Mutating a nanobody against a Mycoplasmatota HNH nuclease domain-containing protein

The surface covered by the nanobody takes in the end of a helix, the loop that follows it and several neighbouring strands of the target, an HNH nuclease domain-containing protein from Mycoplasmatota. It combines aromatic and aliphatic side chains with exposed backbone and charged residues. No binding measurements are involved here: every structure and outcome is computed.

Target sequence: MALINQKKAMEIWEFWLGNKTEDKDFAGRRIVKSAYNVRNSVCGWNIDHLIPITKGGKTTYGNCYPINIKTNEIKADQTTWTDNNTRWQVQKIEPTEYENSDGSTSLVKTYNYIPIDQD

Starting nanobody sequence: QVQLVESGGGLVQPGGSLRLSCAASGFSISDYVMGWFRQDPGKEREFVAALNPSARLKAYADSVKGRFTISRDNAKNTLYLQMNNPKPEDTAVYYCARSPTGYFEYDPDDFDYWGQGTQVTVSS

A model of the two together, with the target as the first chain:
């Protein structure tokens, strides 16, 4: 779903990756900051909703990660899936504290990718 | 050359406070997920706290939540762990670690650089 414009995507990149211009996603595929939504690049990336919007996920920093377009296509709207030889699941990280712009603190739902050894 | 150096450990009374520091060099601390771990002799390292690159998101182990606070100072390239109301079970060697990933991880095997550790002893 392409609801995230480039400005927001750069904010999400910087939230998780700071000022880095490239990195690898959780599955080990390369991502390059300047290649947002560049589908004909092996380093193209977009924003994954770890809990998909179709399953009630929200567009929040704790549920939005930059991942390679190929990785996102394999995950699709699943919360448990296989990528190459690794079984993955989305898992809620708790407890998580978020500092708001006014200095106050909120508890927020935050998720990550957890490998599961099935074999 | 990436280096992490912990300091500030020592003996502390139950209910007191202690602040650990982790001075980083060779990289900007604001570009990585950073964490604190601790280890008892003969046991595996266990997760204590983590901080995302923007420093706005913080994770804590249940055993320290409400008592410990992770923070950093970008100008000094230094990570902190404020330990309030420590208990005897907090006695451990504390390690600072850098994650190569852009996600919070609890597994020490997912962190690529470690400090040498600083001993914290909470008197009983």
């Amino acid at each position: 779903m392409a609801l995230i414009n480039q400005k927001k995507a750069m904010e999400i990149w910087e939230f998780w990756l700071g000022n880095k211009t490239e990195d690898k996603d959780f599955a080990g595929r390369r991502i390059v900051k300047s290649a947002y939504n560049v589908r004909n690049s092996v380093c193209g990336w977009n924003i994954d909703h770890l809990i998909p919007i179709t399953k009630g996920g929200k567009t929040t920093y704790g549920n939005c990660y930059p991942i390679n377009i190929k990785t996102n296509e394999i995950k699709a709207d699943q919360t448990t899936w296989t990528d190459n030889n690794t079984r993955w699941q989305v898992q809620k990280i708790e407890p998580t504290e978020y500092e708001n712009s006014d200095g106050s603190t909120s508890l927020v739902k935050t998720y990550n990718y957890i490998p599961i050894d099935q074999d | 050359q990436v280096q992490l150096v912990e300091s500030g450990g020592g003996l502390v009374q139950p209910g007191g406070s202690l602040r650990l520091s982790c001075a980083a060099s060779g990289f900007s601390i604001s570009d990585y997920v950073m964490g604190w771990f601790r280890q008892d002799p003969g046991k595996e390292r266990e997760f204590v706290a983590a901080l995302n690159p923007s420093a706005r998101l913080k994770a804590y182990a249940d055993s320290v939540k409400g008592r410990f606070t992770i923070s950093r100072d970008n100008a000094k390239n230094t990570l902190y762990l404020q330990m309030n109301n420590p208990k005897p079970e907090d006695t451990a060697v504390y390690y600072c670690a850098r994650s190569p990933t852009g996600y919070f991880e609890y597994d020490p095997d997912d962190f690529d650089y470690w400090g040498q550790g600083t001993q914290v002893t909470v008197s009983s």

Numbering is sequential along each chain and follows no antibody scheme. In the starting design, which is the first lead, CDR1 residues D31 and Y32 lie against target K20. CDR2 covers target F15 and W16 with N52, P53 and L57, and pairs its backbone with target E97 and E99. In CDR3, Y103 meets target F26, Y65 and Y113, while F104 and Y106 both rest on target I93.

In round 1, with D31→E in CDR1 and F104→Y in CDR3, the predicted interface is far worse than that of the current lead. Binder D31 normally hydrogen-bonds to the backbone of target N19, and binder F104 sits among target W16, I93 and T96. An added hydroxyl may suit that largely nonpolar site poorly, but the variant cannot be placed reliably, and neither mutation can be singled out. Both are dropped.

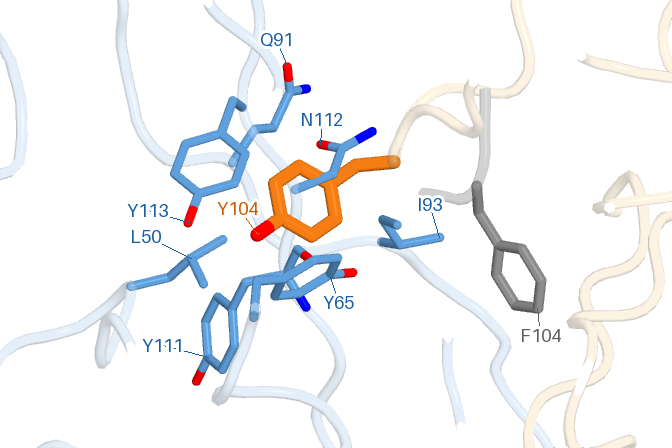
F104→Y near target I93, N112 and Y113, with the variant laid onto the earlier pose, the old side chain in gray, the new one in orange and target residues in blue. Throughout, dashed lines are the polar contacts of just the one model drawn; the text goes by what most predictions agree on, which may be fewer bonds.

Round 2 brings D107→R in CDR3, which, per the model, probably impairs recognition of the target. The aspartate has no stable partner, and the arginine only grazes target Q118. Elsewhere, hydrogen bonds rearrange and binder N52 loses its packing against target F15 and W16, so the cost may be indirect. D107 stays.

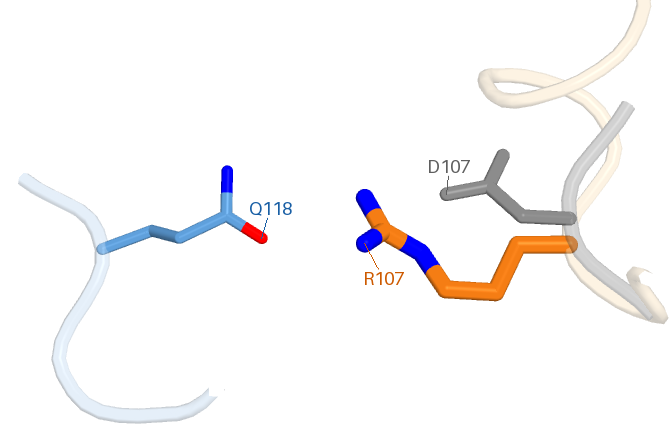
Binder D107→R, shown with target Q118.

Round 3 evaluates D31→H with S54→W in CDR2, and the result is predicted to be a far looser binder than the current lead. In the lead, D31 contacts target N19 and K20, and the small S54 lies against target F15. Tryptophan may be too bulky there, although the variant yields no dependable pose to check this against. Neither mutation is kept.

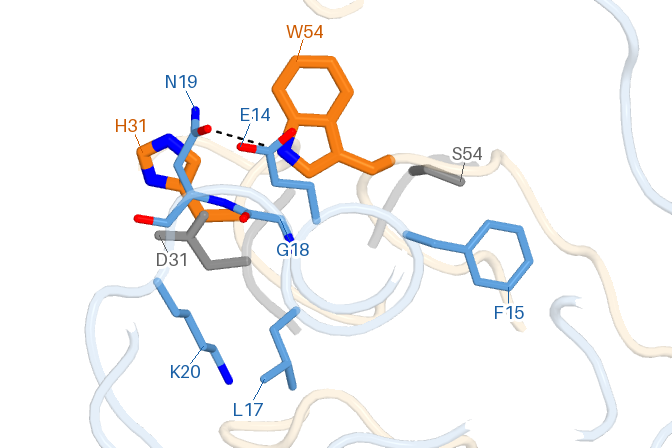
S54→W and D31→H, shown with target F15, N19 and K20.

In round 4, P53→V in CDR2 is modelled as a probable impairment. The proline fits against target F15, W16 and L17 at the end of the helix. Valine keeps W16 and L17 but loses F15, and binder N52 also stops packing on the target's aromatic pair. The rigid proline ring may shape this turn in a way that another nonpolar residue cannot. P53 is retained.

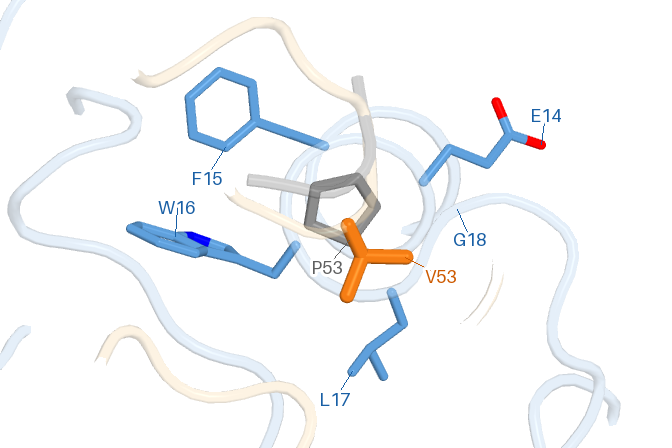
P53→V beside target F15, W16 and L17.

If T101→S and Y103→M are made in CDR3, as in round 5, binding is predicted to be better. Binder T101 has no lasting contact, whereas serine brushes target Y65. Methionine keeps target Y65 and adds N112, but gives up the tyrosine's contacts with target F26 and Y113, including a hydrogen bond to the F26 backbone. These changes do not readily explain the gain. The double mutant becomes the current lead.

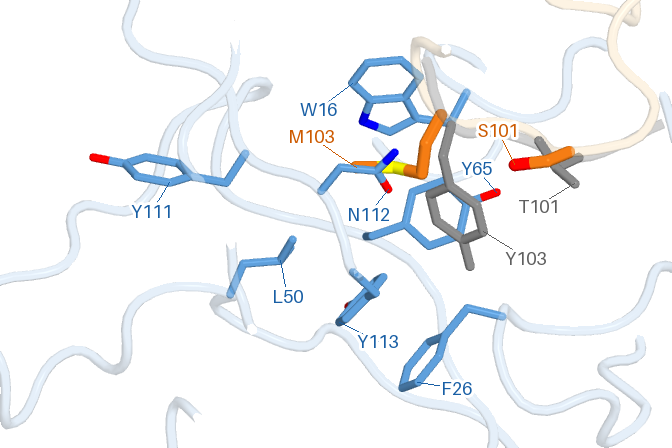
Y103→M and T101→S, shown with target F26, Y65, N112 and Y113.

When S54→N is tested alone in round 6, it is predicted to come out far behind the current lead. The serine rests on target F15, and with asparagine no reliable complex emerges. Together with the tryptophan variant, this suggests that there is little room for a larger side chain beside the helix. Serine stays.

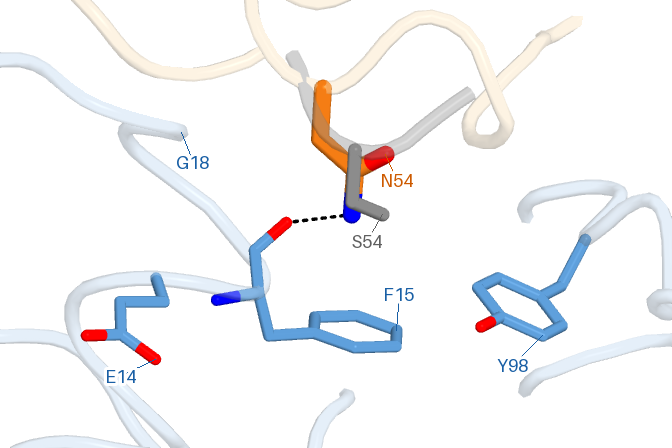
S54→N, shown with target E14, F15 and Y98.

In round 7, Y32→A in CDR1 gives a computed interface that is likely worse than that of the current lead. The tyrosine touches target K20 only lightly in this lead, and alanine holds no contact. Binder P53 also loses target F15, so the ring may help to position the neighbouring loop. The mutation is discarded.

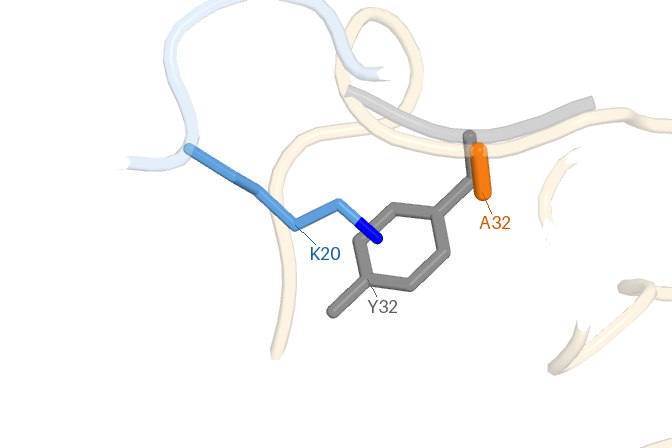
Y32→A, shown with target K20.

Round 8 pairs S30→V in CDR1 with F104→Y, and in the model the pair probably impairs recognition severely. Position 30 remains peripheral, skimming target G18 as serine and G18 and N19 as valine. At position 104, packing on target W16, I93 and T96 disappears along with the backbone hydrogen bond to target N112, which the tyrosine merely grazes. That loss is the likelier cause, though it is not isolated. The lead is unchanged.

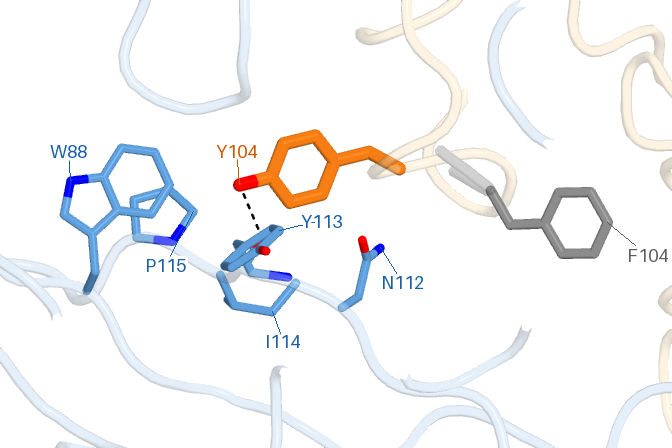
F104→Y near target W88, N112 and Y113, with the old binder laid onto the new pose.

Round 9 examines S54→N with L57→I, both in CDR2, and the variant is expected to bind far more loosely than the current lead. Binder L57 ordinarily nestles among target F15, W16, T96 and Y98, but the variant has no trustworthy pose. Because S54→N alone has the same effect, little can be inferred about isoleucine. Both are set aside.

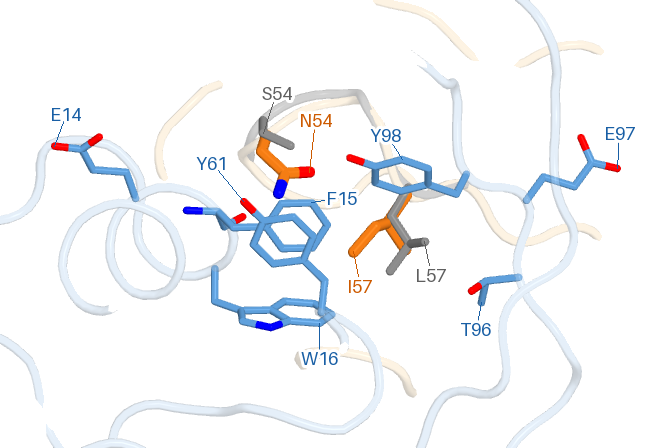
L57→I and S54→N near target F15, W16, T96 and Y98, with the variant laid onto the earlier pose.

In round 10, the CDR3 mutations P100→E, M103→Y and E105→S are together modelled as a probable improvement. The restored tyrosine keeps target Y65 and N112 and regains F26 and Y113, plausibly because a ring suits these aromatic neighbours. Position 100 loses a faint contact with target K20, and position 105 just reaches target N112 both before and after. No single mutation can take the credit, and all three join S101 in the new lead.

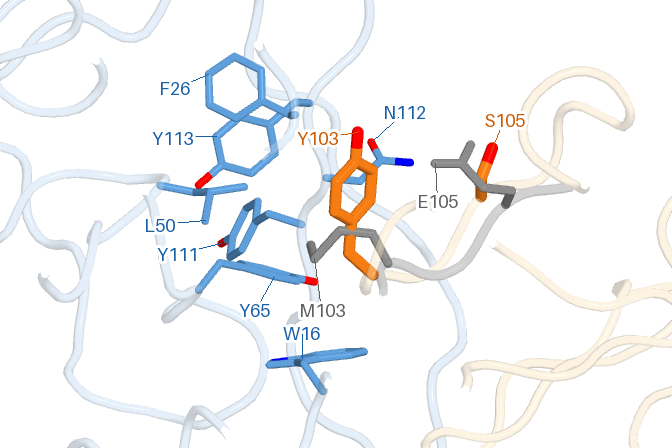
M103→Y and E105→S, shown with target F26, Y65, N112 and Y113.

If N52→G and K58→R in CDR2 are made with Y106→I in CDR3, as in round 11, predicted binding is far poorer. Glycine gives up the asparagine's hydrogen bond to the target F15 backbone and its packing on target F15 and W16. Isoleucine still meets target I93 but cannot make the tyrosine's hydrogen bond to the target E94 backbone. Arginine adds a salt bridge to target E99, which these losses appear to outweigh. The combination is rejected.

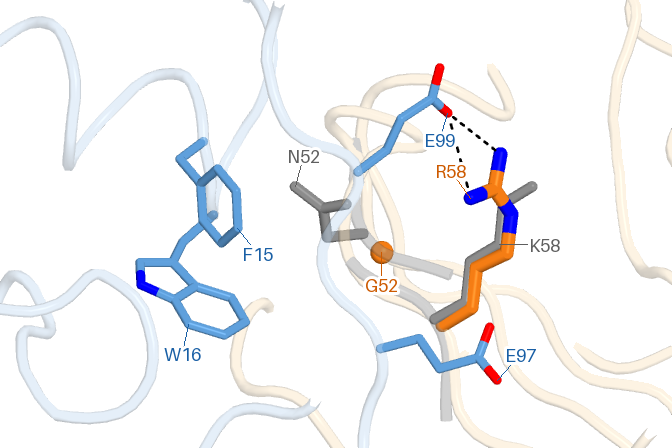
K58→R and N52→G, shown with target F15, W16, E97 and E99.

When P53→R and S105→R are tested in round 12, the model puts them behind the current lead. Binder R53 gains a salt bridge to target D23 and a hydrogen bond to the target L17 backbone, but loses the proline's packing on target F15 and G18. It also brings a positive charge close to target K20, while binder D31 and Y32 lose contacts with the same loop, which may cancel those gains. Binder R105 only skims target N112 and Y113. Neither arginine is adopted.

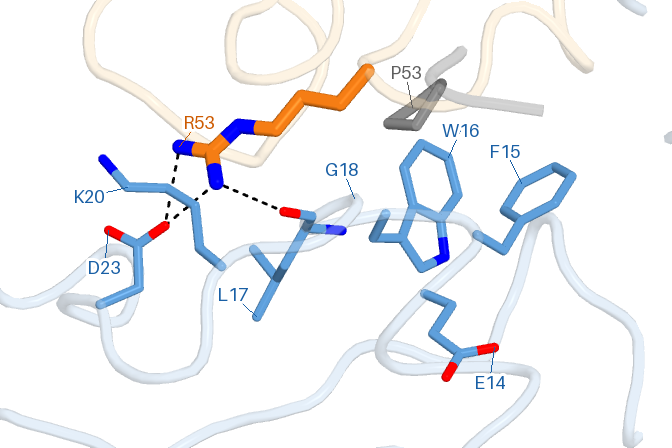
P53→R, shown with target F15, L17, K20 and D23.

In round 13, G102→V and Y103→I in CDR3 give a predicted interface far worse than that of the current lead. The glycine lightly touches target W16, L17 and Y65, whereas valine lies against target D25. Isoleucine loses target F26 and Y113 and retains only glancing contact with Y65 and N112. Adjacent branched side chains may keep the loop from settling into this aromatic patch. The lead stands.

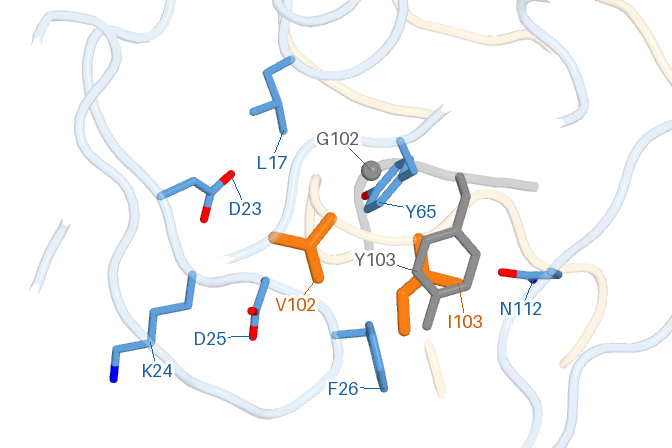
Y103→I and G102→V, shown with target D25, F26, Y65 and N112.

Round 14 combines N52→L, F104→V and S105→T, which according to the model probably impair recognition greatly. No binding mode is assigned with confidence. Leucine cannot reproduce the asparagine's hydrogen bond to target F15, and valine may be too short to reach target W16 and T96 as phenylalanine does. Binder S105 has only a marginal contact with target N112 to lose. None is carried forward.

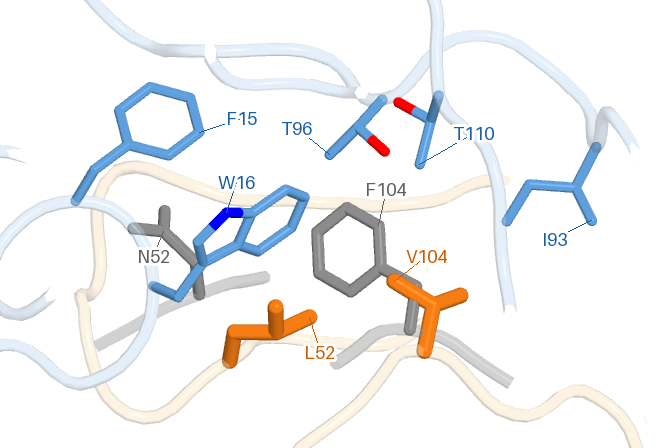
F104→V and N52→L, shown with target F15, W16, I93 and T96.

Round 15 assesses S30→D, Y32→A and G102→D, and the computed result is a far looser binder than the current lead. In the lead, S30 grazes target G18, Y32 lies on target K20, and G102 passes close to target W16 and L17. A carboxylate beside those nonpolar residues could add to the cost already seen for Y32→A, but the variant's placement is too uncertain to tell. All three are dropped.

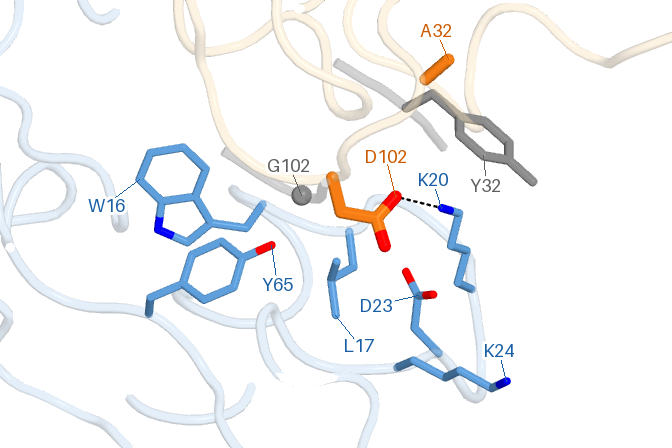
G102→D and Y32→A, shown with target W16, L17, K20 and Y65.

In round 16, P53→L with Y106→D is modelled as a probable large impairment, and no credible pose remains. Leucine replaces the ring that fits against target F15 through G18. Aspartate is charged and short, and so seems a poor substitute for a tyrosine that covers target I93 and reaches the backbone of target E94. Either could be responsible, and the lead keeps P53 and Y106.

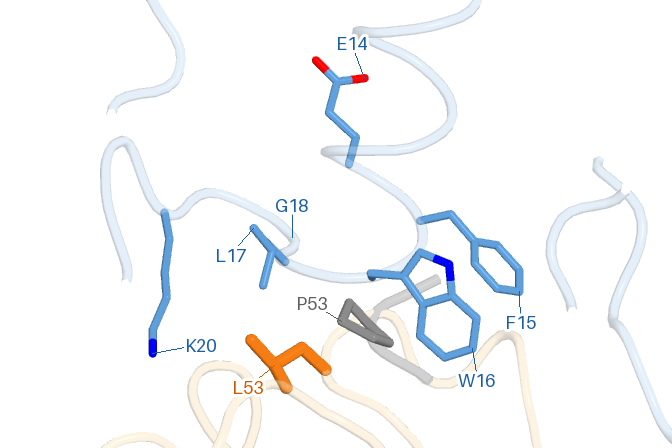
P53→L, shown with target F15, W16, L17 and G18.

If K58→R is made alone, as in round 17, binding is expected to be better. Arginine preserves the lysine's backbone pairing with target E97 and adds a salt bridge to target E99, perhaps because its guanidinium group reaches the carboxylate more easily. Binder framework residue Y60 gains a backbone hydrogen bond to target P95, while binder F104 loses target T96. The setback in round 11 therefore probably comes from N52→G, Y106→I or both. R58 enters the current lead.

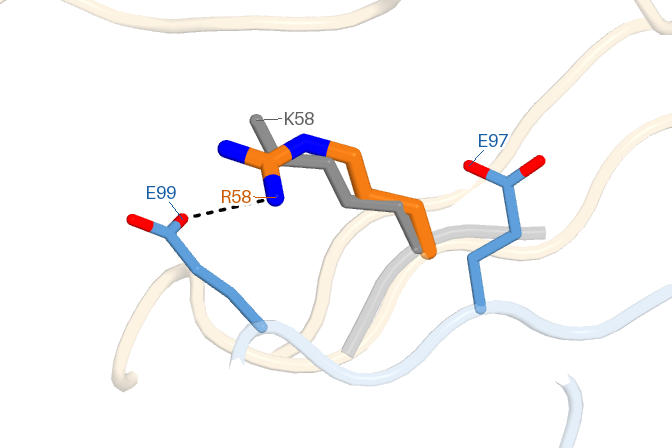
K58→R, shown with target E97 and E99.

When F104→H is tested in round 18, it is predicted to come out far behind the current lead. Histidine keeps target W16 and the backbone hydrogen bond to target N112, but no longer meets target I93 or T110. A smaller, more polar ring seems unable to fill this nonpolar site, in keeping with the variants that carry tyrosine or valine here. F104 is retained.

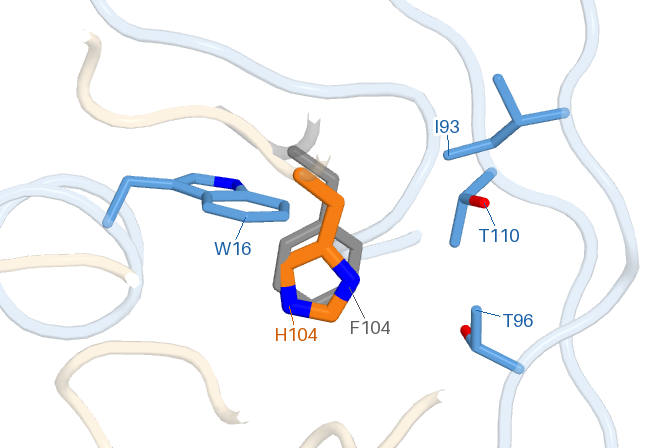
F104→H, shown with target W16, I93, T96 and T110.

The best design overall is the lead from round 17, which differs from the start by K58→R, P100→E, T101→S and E105→S. Its interface is modelled with confidence and is predicted to be far better than that of the starting nanobody.

Final sequence: QVQLVESGGGLVQPGGSLRLSCAASGFSISDYVMGWFRQDPGKEREFVAALNPSARLRAYADSVKGRFTISRDNAKNTLYLQMNNPKPEDTAVYYCARSESGYFSYDPDDFDYWGQGTQVTVSS

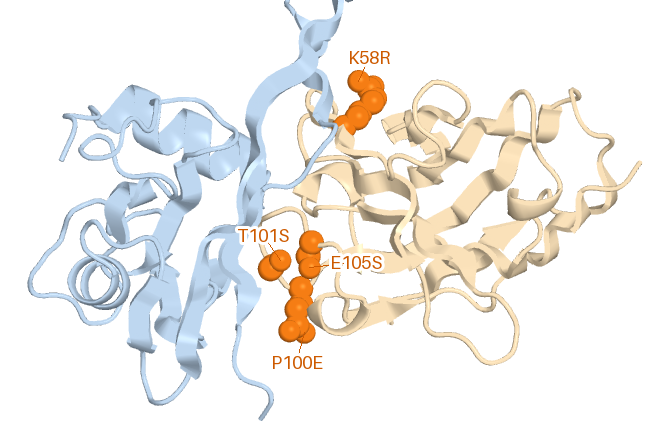
The whole final complex, with the target in pale blue, the binder in pale orange and the side chains that differ from the start as orange spheres.

The predictions favor a binder that surrounds target F15 and W16 and pairs with the strand bearing target E97 and E99. In CDR2, this means a hydrogen-bonding asparagine at 52, proline at 53, a small serine at 54 and arginine at 58, the only gain traced to a single mutation. Binder L57 spans the helix and the strand, though it is never varied alone. In CDR1, the aromatic Y32 is preferred to alanine, and D31 supplies a hydrogen bond to the target loop.

In CDR3, the predictions favor phenylalanine at 104, against target W16 and I93. Glycine at 102 and tyrosine at 106 also appear worth keeping, although that evidence comes from combined mutations. Position 103 carries tyrosine or methionine in improved designs, in both cases lying against target Y65. Binder E100, S101 and S105 make little or no contact, and their individual contributions are unresolved.

The predictions argue against larger side chains at binder position 54, replacement of the proline at 53, and smaller or more polar residues at 104. They also give no support to adding positive charge indiscriminately. Arginine is favored at 58, where it adds a salt bridge and keeps the backbone pairing, whereas the variants with arginine at 107, or at 53 and 105, give up some existing packing on the helix and fall behind.